# Fitting a nanobody to a mixed surface on QseB

A surface that mixes exposed hydrocarbon with charged groups poses two problems at once. A binder must cover the nonpolar side chains closely, and it must compensate every polar group that it deprives of water. The site considered here, formed by helices and an adjoining loop, is such a surface. It belongs to QseB, a two-component response regulator from Vibrionaceae, and the binder is a nanobody of 115 residues.

None of these binders has been made or tested; all structures and binding effects are computed.

Target sequence: MKVLVVEDEIVLGEQIVAGLENNGWVAELSCDGIDALYRATSEPWDAIILDLGLPKLDGLTVLKGIRDENVTCPVIILSARNELTQRVEGLNAGAMII

Starting nanobody: QVQLVESGGGLVQAGGSLRLSCAASGFINKPLAMAWYRQAPGKEREWVAAIFVRYGEIKYADSVKGRFTISRDNAKNTVYLQMNSLKPEDTAVYYCYVLSGSRYWGQGTQVTVSA

A model of the two together, with the target as the first chain:
């Protein structure tokens, strides 16, 4: 399993990557919406974790760009509006937003 | 082979303005994003501004909001950066960037803002 984690807050992004790696997945961090668009559209991923609630990263624009390029892998959207429980719920809602 | 060519850089006094242009020399199929990056001496390259082409959404780095304006020419694969109220900390090499399945970088144009 190879996962792209898109999060501009480095500490949080590294925590998500570490959690994925502890479950035996390969994970890579992208902190830039343009870099994320490139990596998501230029190589295969089994899933993408995408944080929308960042002041410098427009995650919705990244998602639109990814889908416009016919990348069909699951995209899990993390909401910054909500506490920890909503991060879990955002995983489910992100797959259904597209 | 596509080449990106920046122009419009130079020396300007603080408070002044410059307009950068970036033109593609060949065909770029369905660009996703067009952007400007900059790199000051001894620093990492940083993002400045972007247009996400399909939906026309524009984003700026906090350090340039209200001073810089990114735009593009619909009839050409040309992207512009209007830089107003320039500060010495804006001194850098400015790079044009286009994403279209592949990444395309320009060779850069120097912008120097004197106090």
């Amino acid at each position: 399993m190879k996962v792209l984690v898109v999060e501009d807050e480095i500490v949080l992004g590294e925590q998500i990557v570490a959690g994925l790696e502890n479950n035996g997945w390969v994970a890579e961090l992208s902190c830039d919406g343009i870099d994320a668009l490139y990596r998501a559209t230029s190589e295969p991923w089994d899933a993408i974790i995408l944080d929308l609630g960042l002041p410098k990263l427009d995650g919705l624009t990244v998602l639109k760009g990814i889908r416009d390029e016919n990348v069909t892998c699951p995209v899990i959207i993390l909401s910054a509006r909500n506490e920890l429980t909503q991060r879990v719920e955002g995983l489910n809602a992100g797959a259904m937003i597209i | 082979q596509v080449q990106l060519v920046e122009s419009g850089g130079g020396l300007v006094q603080a408070g002044g303005s410059l307009r950068l242009s970036c033109a593609a020399s060949g065909f770029i199929n369905k660009p996703l994003a067009m952007a400007w990056y900059r790199q000051a001496p001894g620093k990492e390259r940083e993002w400045v501004a972007a247009i996400f082409v399909r939906y026309g959404e524009i984003k700026y780095a906090d350090s340039v909001k209200g001073r810089f304006t990114i735009s593009r020419d619909n009839a050409k694969n040309t992207v512009y950066l209007q830089m107003n109220s320039l500060k010495p900390e804006d001194t850098a090499v400015y790079y044009c960037y286009v994403l279209s399945g592949s990444r395309y970088w320009g060779q850069g144009t120097q912008v120097t803002v004197s106090a």

Residues are numbered sequentially along each chain, without an antibody numbering scheme. Mutations are always in the binder, and each trial is compared with the baseline, the best design up to that point.

In the starting model, the binder's CDR2 loop sets Phe52 against the target's Ile34, Leu37 and Thr61, while Arg54 and Glu57 form salt bridges to the target's Asp68 and Lys64. From CDR3, Tyr97, Leu99 and Arg103 cover the patch made by the target's Ile34, Leu37 and Tyr38.

## Trial 1: F52Y

Relative to the starting design, F52Y makes the predicted interaction with the target much stronger. The new tyrosine in CDR2 still lies against the target's Leu37 and Thr61, exchanges Ile34 for Gly65, and forms a hydrogen bond to Asp68. The hydroxyl plausibly lets one side chain both cover nonpolar surface and satisfy a carboxylate.

Other contacts adjust as well. The binder's framework Tyr37 switches its hydrogen bond from target Asp32 to Lys56, which binder Trp47 now also touches. Binder Lys59 gains a hydrogen bond to the backbone of target Leu54, while Glu57 loses its bond to target Thr61. This design becomes the baseline.

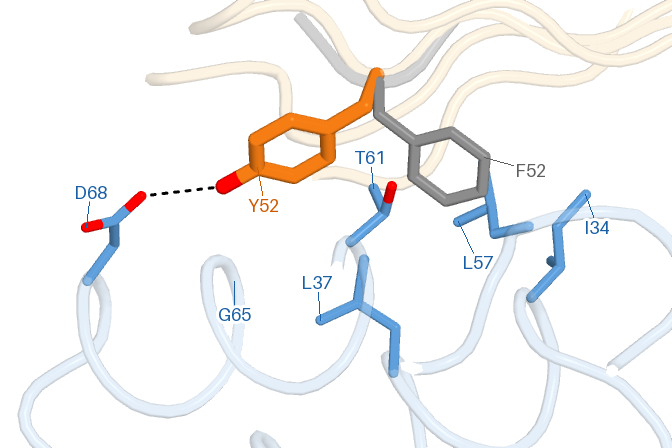
F52Y is shown with the old side chain in gray, the new one in orange, and target residues including Leu37, Thr61 and Asp68 in blue. Dashes in these pictures mark polar contacts in a single prediction; some don't hold up in repeat predictions, and the text doesn't count them.

## Trial 2: E57D

The model says E57D strengthens the interface. Aspartate at this CDR2 position keeps the salt bridge to the target's Lys64, and it also rests against Thr61 and hydrogen-bonds to it. The shorter, less flexible side chain appears to hold the same charge where it can serve both partners. Although binder Tyr37 loses its bond to target Lys56, E57D joins the baseline.

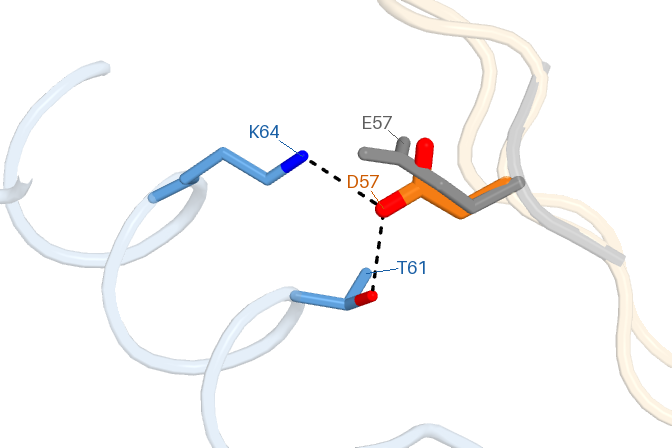
E57D is shown beside the target's Thr61 and Lys64.

## Trial 3: I58T

Under I58T, the predicted affinity hardly moves. Neither isoleucine nor threonine makes a lasting contact with the target from this CDR2 position, which probably explains why the added polarity matters so little. The baseline keeps Ile58.

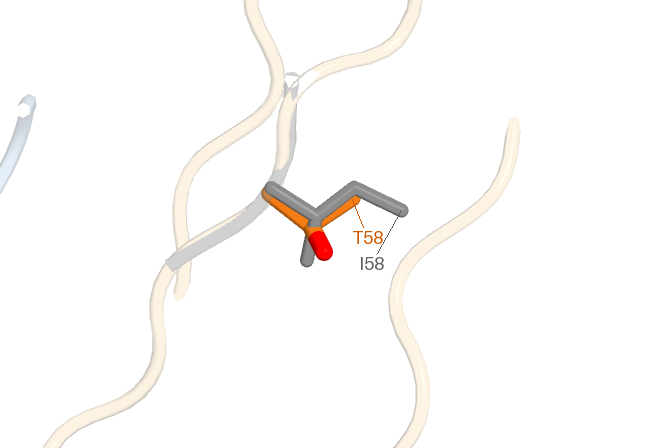
I58T is shown with no target residue near enough to be drawn.

## Trial 4: L99I

As a result of L99I, predicted affinity is neither gained nor lost. In CDR3, leucine touches the target's Leu37 and Tyr38, whereas isoleucine touches Ile34 and Tyr38. Binder Ala50 also meets target Ile34, and binder Lys59 leaves target Pro55. The exchange of nonpolar contacts seems about even, and Leu99 stays.

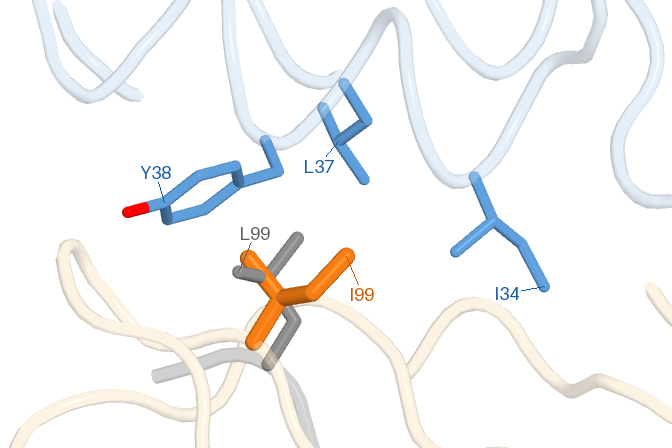
L99I is shown with the target's Ile34, Leu37 and Tyr38.

## Trial 5: K59L, G101N, S102L and R103F

With K59L, G101N, S102L and R103F together, the expected affinity is severely compromised. The model cannot place this variant reliably, so only the old contacts offer clues. Binder Lys59 runs along the target's loop, bonding to the Leu54 backbone and pairing with Asp58, and leucine can supply neither polar interaction. In CDR3, Arg103 lies against target Tyr38, while Gly101 and Ser102 make little or no contact. Losing the lysine is a plausible cause, but the trial does not isolate it. The baseline stands.

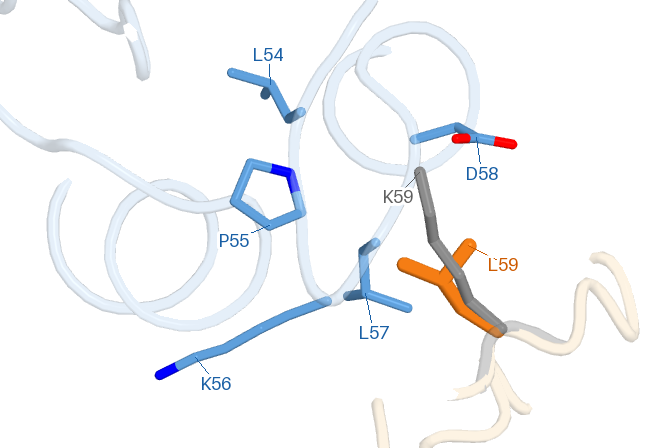
K59L is shown by the target's Leu54 to Asp58, with the variant laid onto the earlier design's pose.

## Trial 6: Y52R, D57N, Y97N and G101R

Relative to the baseline, Y52R, D57N, Y97N and G101R make the predicted interaction far weaker. No dependable binding geometry emerges. The set removes the ring at position 52, the charge that pairs with target Lys64, and the ring that covers target Ile34, while putting a bulky cation in place of Gly101. Any of these could contribute, and none is kept.

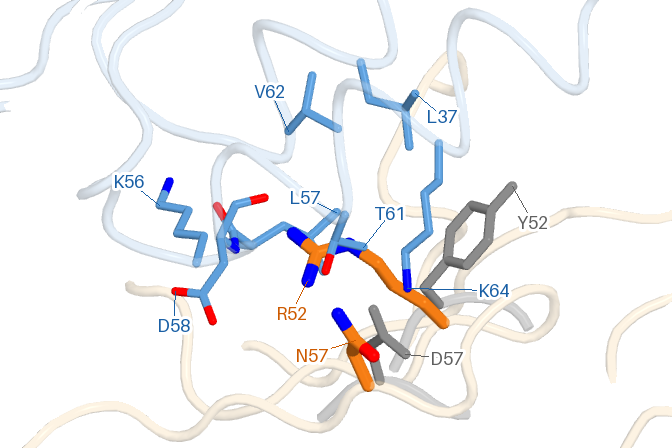
Y52R and D57N are laid onto the earlier design's pose, near target residues including Leu37, Thr61 and Lys64.

## Trial 7: L99V

The model says L99V leaves the strength of the interface about the same. Valine retains the contact with target Tyr38 but does not reach Leu37. Elsewhere, binder Tyr37 regains its bond to target Lys56, and binder Lys59 leaves target Pro55. Together with L99I, this suggests that position 99 accepts several branched aliphatic side chains and need not touch Leu37. The baseline is unchanged.

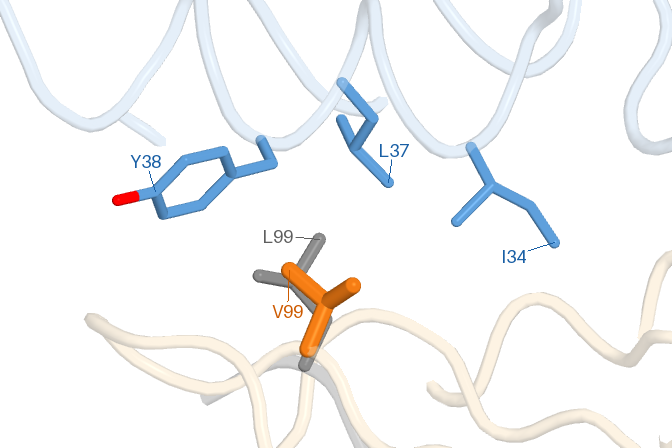
L99V is shown beside the target's Ile34, Leu37 and Tyr38.

## Trial 8: Y52D, K59R, Y97I and G101P

Under Y52D, K59R, Y97I and G101P, the predicted affinity moves sharply downward. Asp52 touches only target Thr61, giving up the tyrosine's nonpolar coverage and its bond to Asp68, and Ile97 does not hold target Ile34. Arg59 preserves the lysine's polar links to target Leu54 and Asp58, and Pro101 reaches target Glu69.

Among the unmutated binder residues, Ala33 meets target Leu57, Tyr55 loses its close fit against target Asp68, and Asp57 abandons target Thr61 for the backbone of Asp58. The losses apparently outweigh the gains, though they cannot be apportioned among the mutations. The variant is set aside.

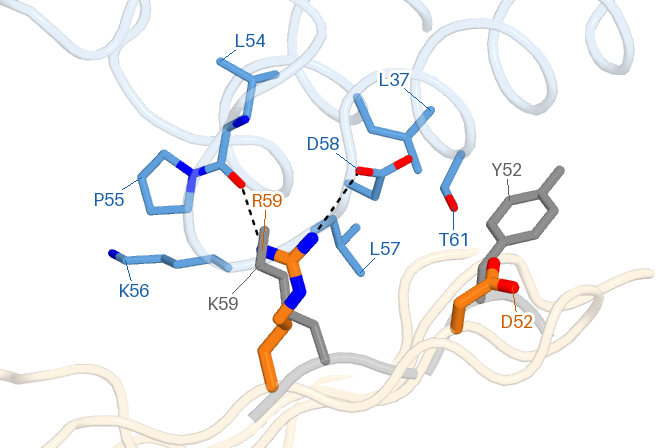
K59R and Y52D are shown with target residues including Leu37, Leu54, Asp58 and Thr61.

## Trial 9: L99Y

As a result of L99Y, predicted affinity is lost. Tyrosine keeps the contacts with target Leu37 and Tyr38 and adds a hydrogen bond to Thr41, but the binder shifts on the target. The ring may be too large to fit without disturbing the rest of the interface, a cost that the extra bond would not necessarily repay. Leu99 remains.

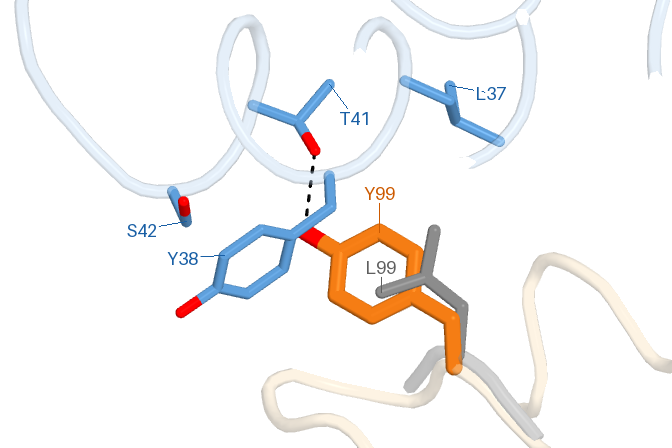
L99Y is shown with the target's Leu37, Tyr38, Thr41 and Ser42.

## Trial 10: Y52R, Y55H, L99T and G101A

With Y52R, Y55H, L99T and G101A, the expected affinity is heavily compromised, and the model finds no convincing placement. Both CDR2 tyrosines that hydrogen-bond to target Asp68 are replaced, and a more polar residue takes over from the leucine beside target Tyr38. Arginine at 52 might seem a natural partner for Asp68, yet both variants carrying it fare badly. Each has other mutations, so the arginine is only a suspect. The baseline holds.

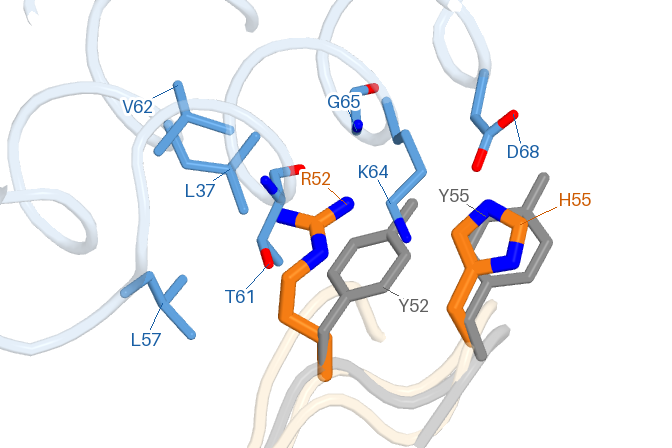
Y52R and Y55H are laid onto the earlier design's pose, near target residues including Thr61, Lys64 and Asp68.

## Trial 11: L32F

Relative to the baseline, L32F makes the predicted interaction weaker. Either side chain at this CDR1 position rests against target Glu69, so the contacts do not explain the difference. Leucine is retained.

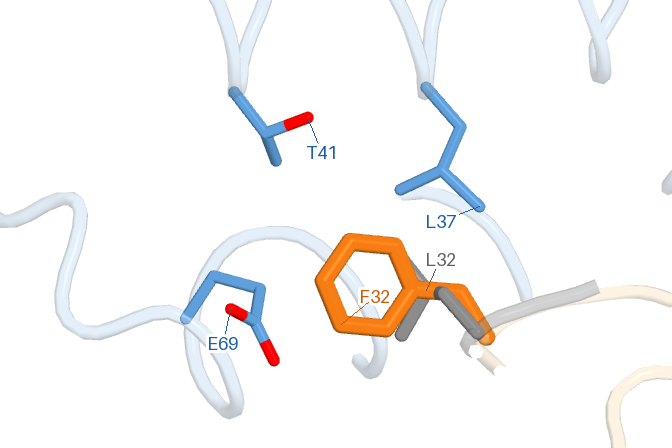
L32F is shown beside the target's Leu37, Thr41 and Glu69.

## Trial 12: Y52S, Y97E, G101D and R103K

The model says Y52S, Y97E, G101D and R103K weaken the interface. Ser52 only grazes target Leu57 and Thr61, and Glu97 and Asp101 merely brush target Ile34 and Tyr38, respectively. Lys103 stays against Tyr38 and adds a salt bridge to target Asp35, while binder Tyr37 recovers its bond to target Lys56. These polar gains seem insufficient to replace two aromatic rings, although the separate effects are unknown. None of the mutations is carried forward.

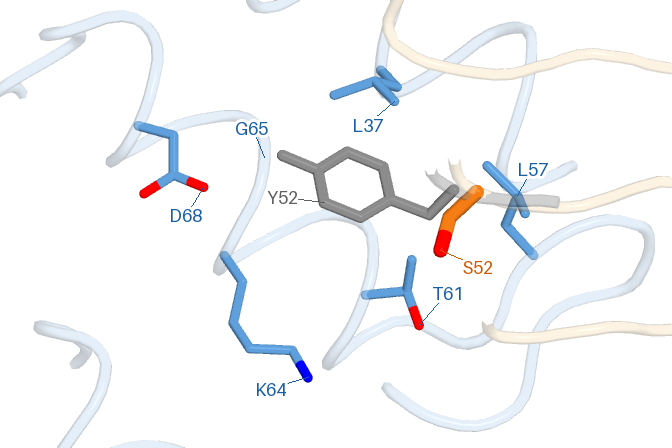
Y52S is shown with target residues including Leu37, Leu57, Thr61 and Asp68.

## Trial 13: A35S

Under A35S, the predicted affinity moves downward. Both alanine and serine at this CDR1 position lie at the edge of contact with target Ile34. Binder Lys59 leaves target Pro55, but that also happens in neutral trials. The contacts give no clear cause, though a hydroxyl may be poorly accommodated near the nonpolar Ile34. Ala35 stays.

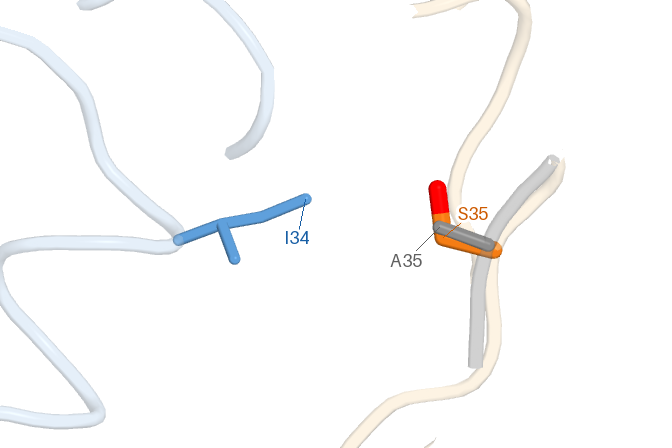
A35S is shown next to the target's Ile34.

## Trial 14: Y52V

As a result of Y52V, predicted affinity is lost. Valine touches target Leu57 and Thr61 but reaches neither Leu37 nor Gly65, and it cannot hydrogen-bond to Asp68. Since phenylalanine also does worse than tyrosine here, hydrophobicity alone seems insufficient, and the position appears to reward a long ring with a polar tip. The baseline keeps Tyr52.

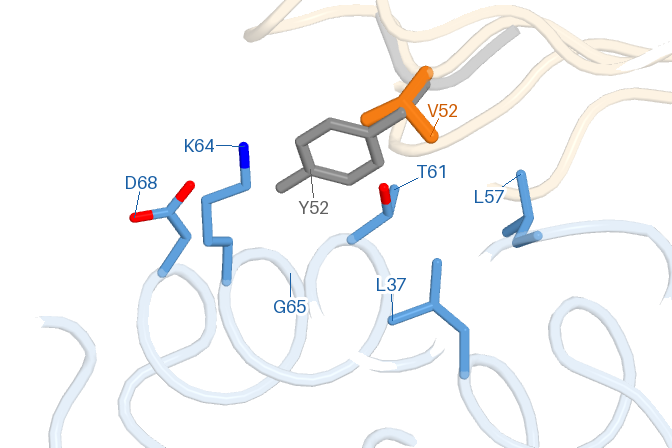
Y52V is shown with target residues including Leu37, Leu57, Thr61 and Asp68.

## Trial 15: D57Y

With D57Y, the expected affinity is severely compromised. The model no longer settles on a trustworthy complex. Tyrosine removes the charge that pairs with target Lys64 and puts a large ring where a short side chain fits against Thr61. Either change could be responsible, and both readings agree with the advantage of aspartate over glutamate. Asp57 is retained.

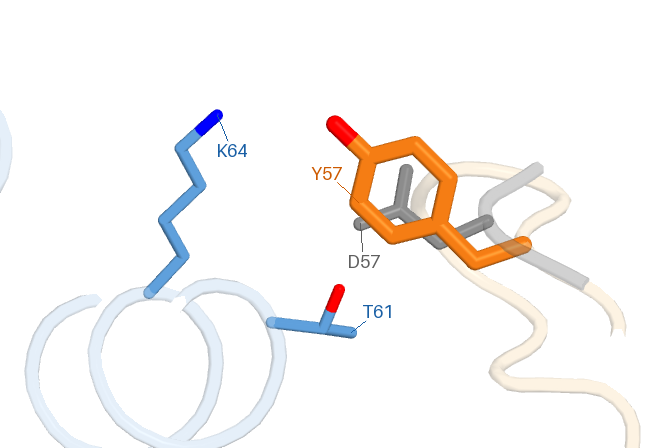
D57Y is shown beside the target's Thr61 and Lys64.

## Trial 16: A33V

Relative to the baseline, A33V makes the predicted interaction stronger. Alanine at this CDR1 position only skims target Leu37 and Leu57, whereas valine sits firmly against Ile34. Its extra methyl groups probably fill space over the nonpolar patch. Binder Lys59 again leaves target Pro55, so that contact looks dispensable. A33V enters the baseline.

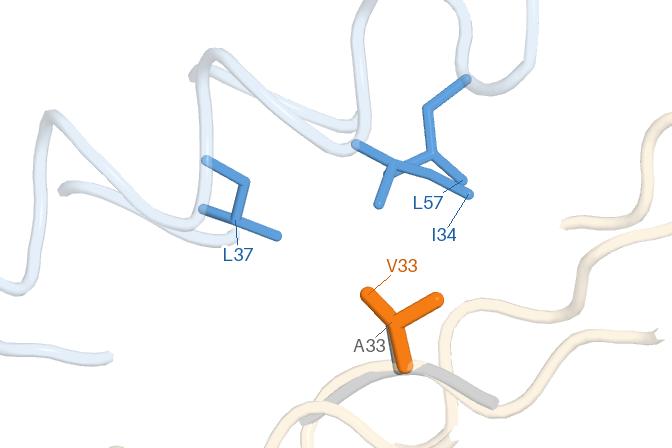
A33V is shown with the target's Ile34, Leu37 and Leu57.

## Trial 17: V33Y, Y52I, K59D and R103I

The model says V33Y, Y52I, K59D and R103I greatly weaken the interface, and it cannot position the variant with any assurance. K59D reverses the charge facing target Asp58, Y52I removes the hydroxyl bonded to target Asp68, and V33Y may crowd target Ile34. R103I replaces a side chain that lies against target Tyr38. With so many possible causes, no single mutation can be blamed. The baseline is unchanged.

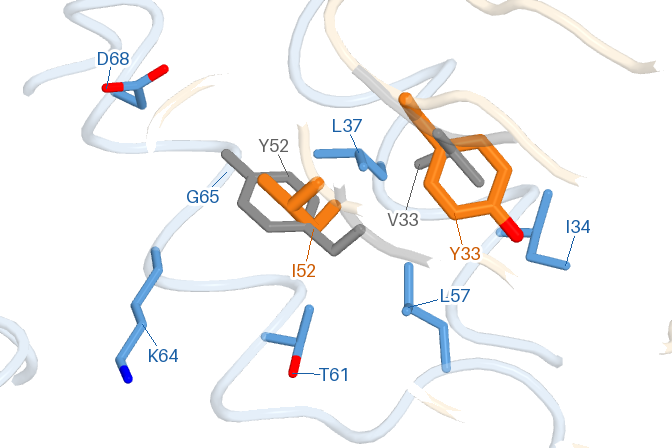
Y52I and V33Y are laid onto the earlier design's pose, near target residues including Ile34, Leu37 and Asp68.

## Trial 18: R54K, Y55G, L99I and S102G

Under R54K, Y55G, L99I and S102G, the predicted affinity moves upward. Lys54 stays against target Asp68 but trades the arginine's salt bridge for a hydrogen bond to that residue's backbone. Gly55 gives up the tyrosine's contacts with Asp68 and only brushes target Lys64, which binder Tyr52 now reaches. Ile99 keeps target Tyr38 but not Leu37, and position 102 still has no lasting contact. Binder Ala50 meets target Ile34, and binder Tyr37 bonds to target Lys56.

Removing the ring at 55 may let CDR2 settle more closely, but no mutation can be credited individually, and L99I alone is neutral in trial 4. All four pass into the baseline.

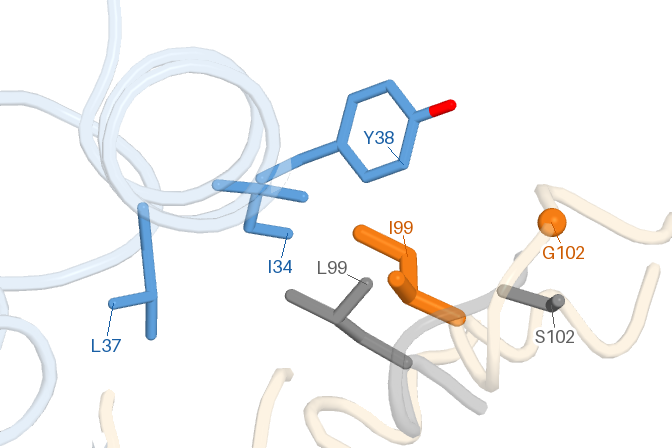
L99I and S102G are shown with the target's Ile34, Leu37 and Tyr38.

## The resulting design

The design from trial 18 is the best overall. It carries A33V, F52Y, R54K, Y55G, E57D, L99I and S102G. Its interface is modelled with confidence, and it is predicted to bind far better than the starting nanobody.

Final nanobody: QVQLVESGGGLVQAGGSLRLSCAASGFINKPLVMAWYRQAPGKEREWVAAIYVKGGDIKYADSVKGRFTISRDNAKNTVYLQMNSLKPEDTAVYYCYVISGGRYWGQGTQVTVSA

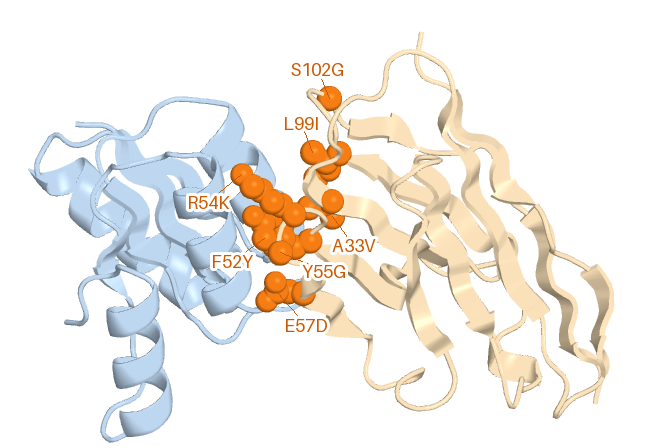
The final complex is shown with the target in pale blue, the binder in pale orange, and side chains that differ from the start as orange spheres.

## What this target asks of a binder

The predictions favor an interface built around CDR2. Position 52 is best served by tyrosine, which spans the target's Leu37, Thr61, Lys64 and Gly65 and hydrogen-bonds to Asp68. Position 57 favors aspartate, a short acid that engages both Thr61 and Lys64. The binder's Lys59 grips the target loop through the Leu54 backbone and Asp58, supported by framework Tyr37 and Trp47 at target Lys56. A cation at 59 looks worth keeping, although it is never changed alone.

Over the nonpolar patch, the predictions favor modest aliphatic side chains: valine at 33 against target Ile34, and leucine, isoleucine or valine at 99 against target Tyr38. In the final model, binder Ala50 adds cover for Ile34, and binder Arg103 lies along Tyr38 while pairing with target Asp35. Position 58 tolerates threonine, and the ring at 55 is dispensable, at least alongside the mutations that accompany its removal.

The predictions disfavor aromatic rings at binder positions 32, 57 and 99, serine at 35, and every tested alternative to Tyr52. An added hydrogen bond or salt bridge does not ensure a predicted gain on this surface, and the side chains that fare best make their polar contacts while preserving a close nonpolar fit.